The target is a bacterial nucleotidyltransferase family protein.

Target sequence: MPPRQLEIPRHELEAFCRRWGIARLALFGSVLRDDFRADSDVDVLVEFLPDVHVTLFDMAEMQEELGCLFGRPVDLRTPGDLSRYFRQSVMEQAQVQYVA

Starting minibinder: MSRRRRAFRRALRYLRRQARRRFPDSEAQERNLRALEELSEEELRRPQEEAQAGGEGLSRAFFARLEEAWRARQ

This is the structural model for those sequences.
């Protein structure tokens, strides 16, 4: 399930997702491809449970925490932050790492 | 450093990254980066609170509100 190029601490990721009310967390971008480098950011897509309200302060905190978990900088986005021209393709190709 | 100050600094780093992504190599990028640097935490509270996740995304909603706050200050 996880890409070969990234070691994911499963228990810590699950605890993180439960704390933040995340319904779905997935990886996309270069981490799924051969052009992923040692200094590449990890692109992460999150969706939240229906009654969870997220601010930009929350997003920034989540991004930092995920970076610590993955040992690499994370670029955290929601579906609404993706270009609408590419959103469907990105969501279809993303590799799901957590589902609530 | 206080919890609130730490959260504010994290938000600014995140927002600067989003500004560069949204406004690559343009005067709009410089303007929004300057607004993020010069507006106080209090002046940024309203744009942050009014940005709601909808069809347009949190980042887009925030920068629309940021530009309004910057204009009002001028």
């Amino acid at each position: 399930m996880p890409p070969r190029q990234l070691e994911i601490p499963r228990h810590e990721l699950e605890a993180f997702c439960r704390r933040w009310g995340i319904a779905r967390l997935a990886l996309f971008g270069s981490v799924l491809r051969d052009d992923f480098r040692a200094d590449s950011d990890v692109d992460v897509l999150v969706e939240f449970l229906p009654d969870v309200h997220v601010t930009l302060f929350d997003m920034a905190e989540m991004q930092e925490e995920l970076g610590c978990l993955f040992g690499r900088p994370v670029d955290l986005r929601t579906p609404g932050d993706l270009s609408r021209y590419f959103r469907q393709s990105v969501m279809e190709q993303a590799q799901v790492q957590y589902v609530a | 450093m206080s919890r609130r100050r730490r959260a504010f600094r994290r938000a600014l780093r995140y927002l600067r990254r989003q500004a560069r992504r949204r406004f690559p190599d343009s005067e709009a990028q410089e303007r929004n980066l300057r607004a993020l640097e010069e507006l106080s935490e209090e002046e940024l509270r309203r744009p942050q609170e009014e940005a709601q996740a909808g069809g347009e995304g949190l980042s887009r909603a925030f920068f629309a509100r940021l530009e309004e706050a910057w204009r009002a200050r001028q």

Every structure and change in binding described here comes from computation rather than measurement.

## Candidate 1

Q: What happens when binder Leu58, in helix 4, becomes Pro?

A: Predicted binding is improved, and this becomes the template. Proline still packs against target Leu56 but, lacking an amide hydrogen, loses the backbone hydrogen bond to target Asp81. New contacts elsewhere may compensate: binder Gln18 bonds to target Asp75, Arg21 pairs with target Asp43, and Leu44 meets target Phe57.

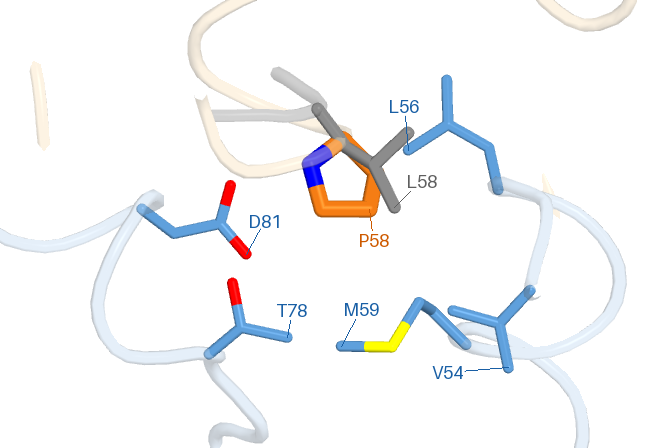
Leu58 to Pro near target Leu56 and Asp81, with the old side chain gray, the new one orange and target residues blue. Here and below, any dashes link polar atoms that lie close in one sampled model; only those that persist from model to model count as bonds in the text.

## Candidate 2

Q: How does the binder take Phe8 to Ser with Glu56 to Ala?

A: It is expected to be a much weaker binder, with no reliable placement on the target. Binder Phe8 only grazed target Phe57, and loop residue Glu56 only brushed target Gly80 and Arg84. Such slight contacts explain little; the fold may suffer instead.

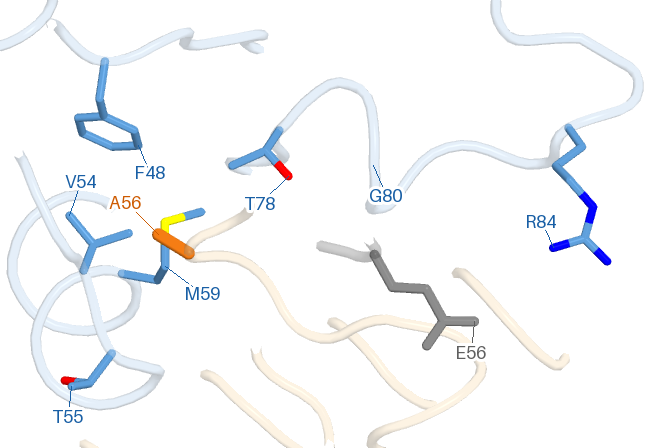
Glu56 to Ala, overlaid on the earlier pose, near target Gly80 and Arg84.

## Candidate 3

Q: What about binder Ala69 to Val, in helix 4?

A: Predicted binding is sharply reduced. Neither residue steadily touches the target, so contacts offer no explanation. Branched valine may fit the helix poorly.

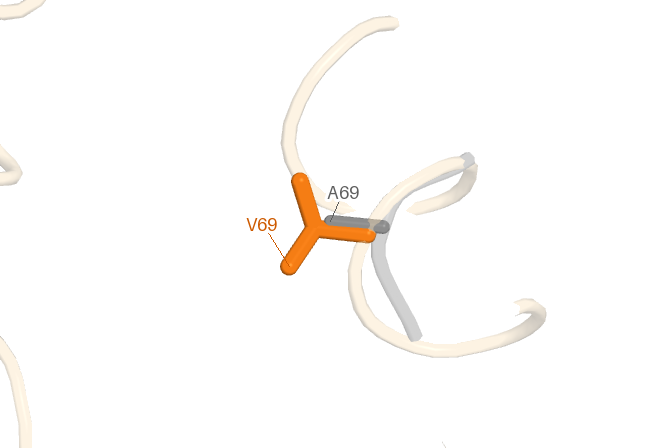
Ala69 to Val, with no target residue nearby.

## Candidate 4

Q: What follows from binder Arg17 to Pro with Leu44 to Ala?

A: The pair is computed to be highly unfavorable, leaving no dependable pose. Arg17 formed a salt bridge with target Asp41, and Leu44 packed against target Phe57. Losing either could matter, as could proline disrupting helix 1.

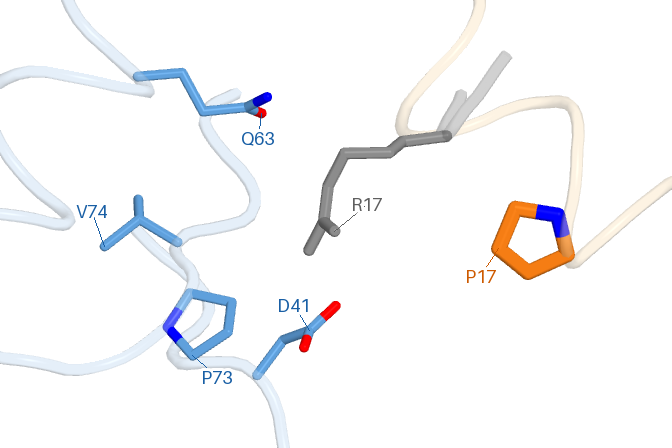
Arg17 to Pro, overlaid on the earlier pose, near target Asp41 and Gln63.

## Candidate 5

Q: Does binder Ser59 to Val make a difference?

A: Predicted binding is essentially unchanged, so the template stays. Valine keeps the backbone hydrogen bond to target Asp81 and replaces serine's side-chain bond with packing. The hydroxyl appears dispensable.

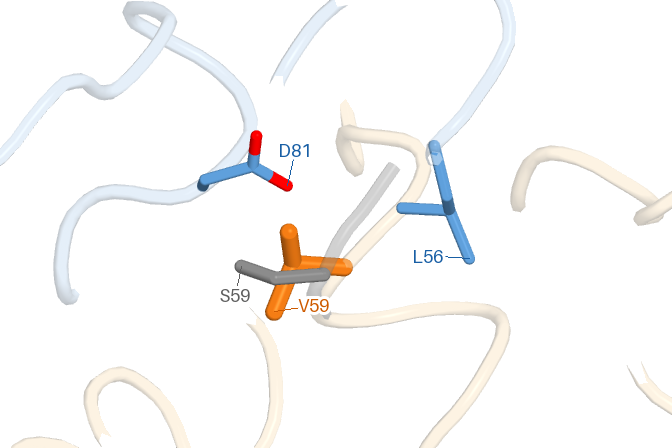
Ser59 to Val beside target Leu56 and Asp81.

## Candidate 6

Q: In binder helix 3, what do Leu44 to Phe and Pro47 to Leu do?

A: They give what is expected to be a stronger binder, and both enter the template. Leu44 reached only target Phe57, whereas the larger ring also covers target Leu56, plausibly suiting this hydrophobic patch. Position 47 makes no lasting contact, but removing proline may steady the helix, so the credit cannot be assigned.

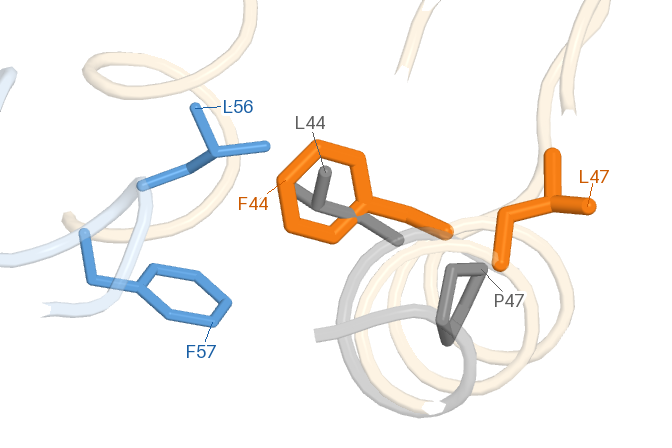
Leu44 to Phe and Pro47 to Leu, with target Leu56 and Phe57.

## Candidate 7

Q: What comes of reversing a charge, binder Arg16 to Glu?

A: Predicted binding holds about level, and the edit is not kept. Neither side chain engages the target from this helix 1 position.

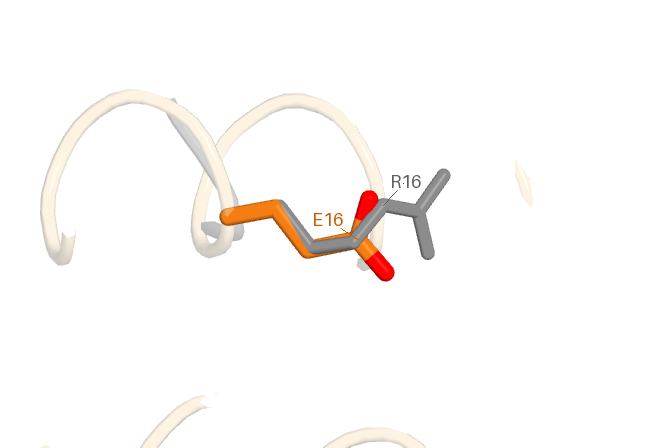
Arg16 to Glu, with no target residue nearby.

## Candidate 8

Q: And binder Arg13 to Thr, in the same helix?

A: The edit is computed to be roughly neutral and is left behind. The salt bridge to target Glu64 disappears, suggesting that it contributes little.

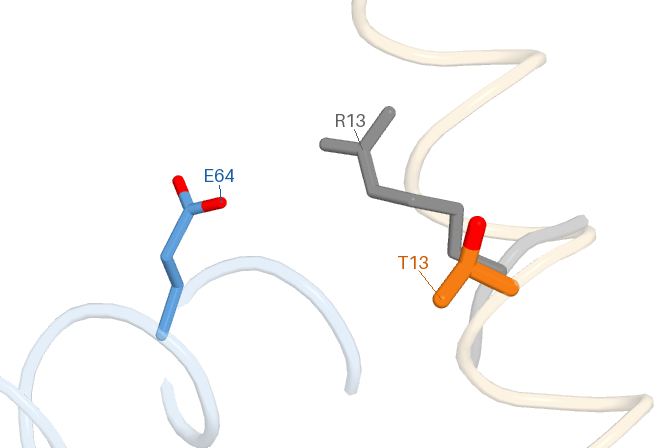
Arg13 to Thr near target Glu64.

## Candidate 9

Q: How do binder Arg45 to Lys and Ser59 to Pro fare?

A: Predicted binding is greatly reduced. Lysine gives up arginine's packing against target Phe57. Proline touches target Asp81 but loses both serine's side-chain bond and the backbone bond that valine preserved. Binder Tyr14 also loses its hydrogen bond to the backbone of target Leu76. Either edit could be responsible.

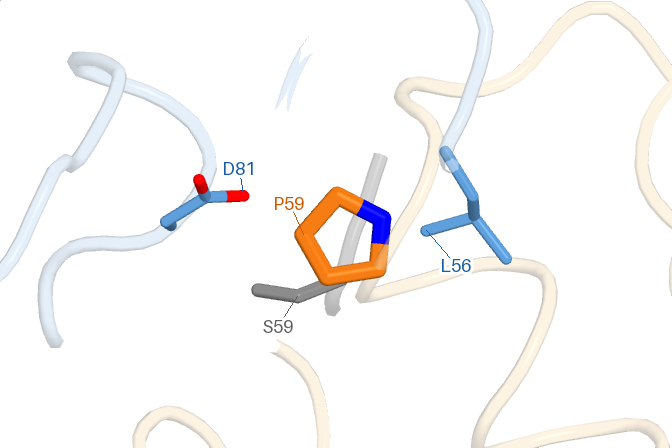
Ser59 to Pro beside target Leu56 and Asp81.

## Candidate 10

Q: What if binder Gln52, in helix 3, is shortened to Asn?

A: A weaker binder is expected. A faint touch on target Thr55 vanishes, which seems too little to explain the result; asparagine's lower preference for helices may contribute.

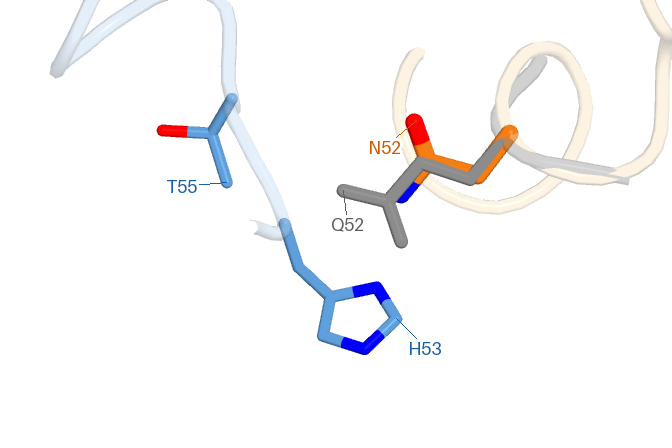
Gln52 to Asn near target His53 and Thr55.

## Candidate 11

Q: What is the effect of binder Leu12 to Lys with Trp70 to Ile?

A: The pair is computed to be favorable and is carried forward. Neither position, in helices 1 and 4, has a steady target contact before or after, and some packing on target Leu56 and Phe57 is lost elsewhere. The benefit may lie within the binder itself.

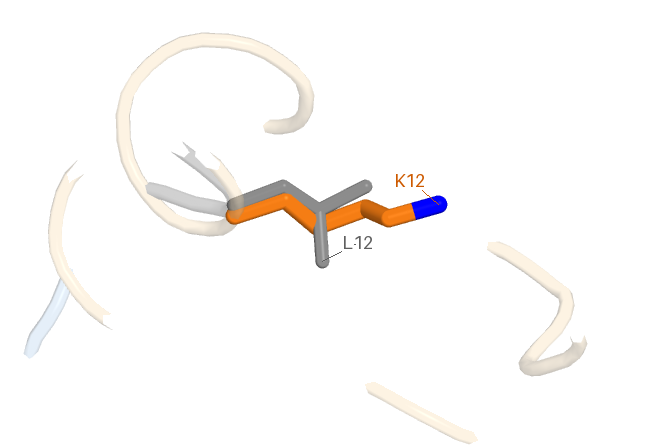
Leu12 to Lys, with no target residue nearby.

## Candidate 12

Q: Where do binder Pro58 to Ser and Ser59 to Trp lead?

A: To a large reduction in predicted binding. Proline nestled against target Leu56, Met59 and Thr78, while serine merely skims target Leu56 and Asp81. Tryptophan lies against that aspartate without hydrogen bonding, and binder Arg60 loses its backbone bond to it too. Lost packing and added bulk are both plausible causes.

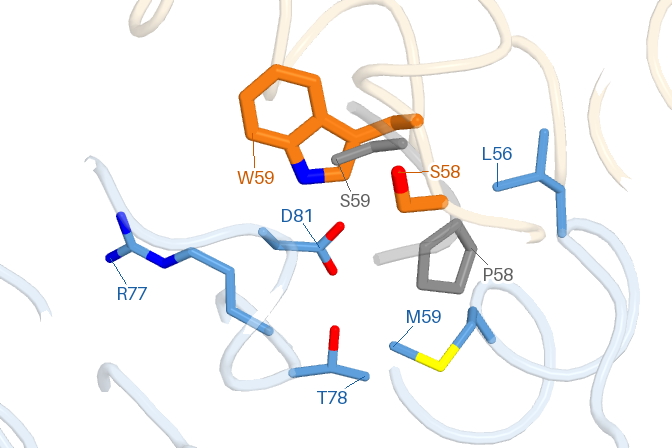
Pro58 to Ser and Ser59 to Trp, with target Leu56, Met59, Thr78 and Asp81.

## Candidate 13

Q: What if binder Ser59 to Trp comes with Gln18 to Lys?

A: This is computed to be strongly unfavorable. Gln18 bonded to target Asp75 and packed against target Arg77; lysine forms a salt bridge with that aspartate and bonds to target Gln63 and the Leu76 backbone. Binder Tyr14 loses its bond to that backbone, perhaps displaced. Trp59 keeps its backbone bond to target Asp81, but binder Arg60 again loses its own. Tryptophan is a suspect in both candidates, though never tested alone.

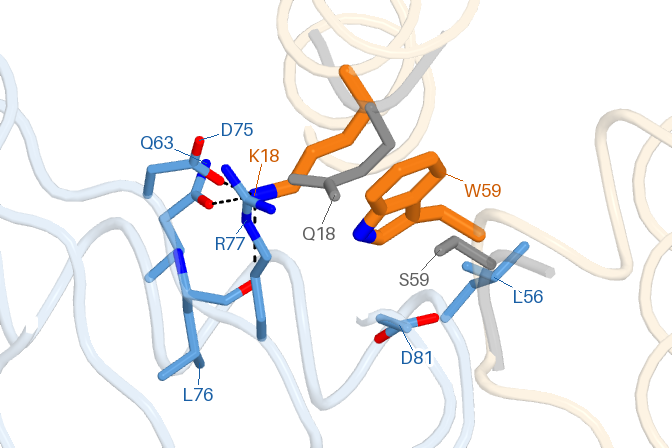
Gln18 to Lys and Ser59 to Trp, with target Gln63, Asp75, Leu76 and Asp81.

## Candidate 14

Q: Does binder Phe23 to Tyr change anything?

A: Predicted binding is about the same, and the template stands. This loop position stays clear of the target with or without the hydroxyl.

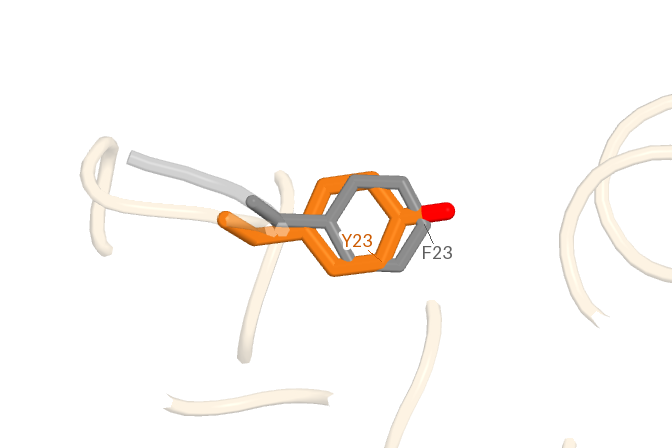
Phe23 to Tyr, with no target residue nearby.

## Candidate 15

Q: What results from binder Arg22 to Leu with Phe63 to Leu?

A: Predicted binding is improved, and the template takes both. Unlike arginine, Leu22 in helix 1 packs against target Asp81; position 63 in helix 4 remains out of contact. Binder Ala11 gains packing on target Leu56 and Arg17 a salt bridge to target Asp75, while Gln18 loses its bond there. The helices may settle differently, but neither edit is isolated.

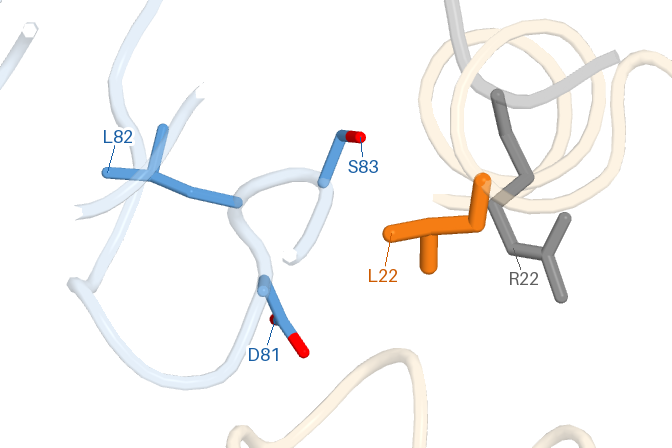
Arg22 to Leu near target Asp81, Leu82 and Ser83.

## Candidate 16

Q: How does the binder respond to Ala7 to Lys with Gln48 to Ala?

A: It is expected to be a weaker binder. Position 7 only brushes target Phe57 either way. Ala48 still packs against that ring but loses glutamine's contact with target Thr55 and its hydrogen bond to the target Leu56 backbone. That makes position 48 the likelier cause, though unproven.

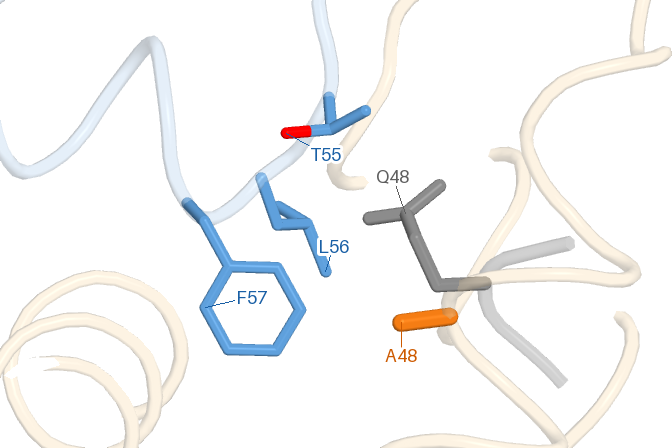
Gln48 to Ala beside target Thr55, Leu56 and Phe57.

## What the target wants

The best design is candidate 15, expected to bind far more strongly than the start, with a confidently modelled interface. It carries Leu12 to Lys, Arg22 to Leu, Leu44 to Phe, Pro47 to Leu, Leu58 to Pro, Phe63 to Leu and Trp70 to Ile.

Final sequence: MSRRRRAFRRAKRYLRRQARRLFPDSEAQERNLRALEELSEEEFRRLQEEAQAGGEGPSRAFLARLEEAIRARQ

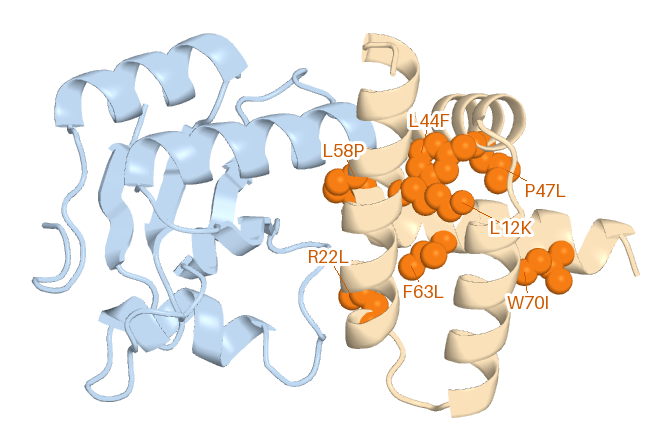
The final complex, with the target pale blue, the binder pale orange and side chains that differ from the start as orange spheres.

The predictions favor hydrophobic cover for target Leu56 and Phe57, supplied by binder Ala11, Leu15, Phe44 and Phe62, with Pro58 against target Met59 and Thr78. Binder Tyr14 and Gln48 combine packing with hydrogen bonds to the target's backbone. Arginines at binder 17 and 21 complement target Asp75, with Arg17 also reaching target Asp41. At target Asp81, the favored arrangement has binder Leu22 packing alongside, backbone bonds from binder 59 and 60, and a small residue such as serine or valine at 59.

The predictions disfavor binder Val69 and Asn52. Judging only from paired edits, they also caution against proline at 17 or 59, tryptophan at 59, and stripping the side chains at 8, 44 or 48.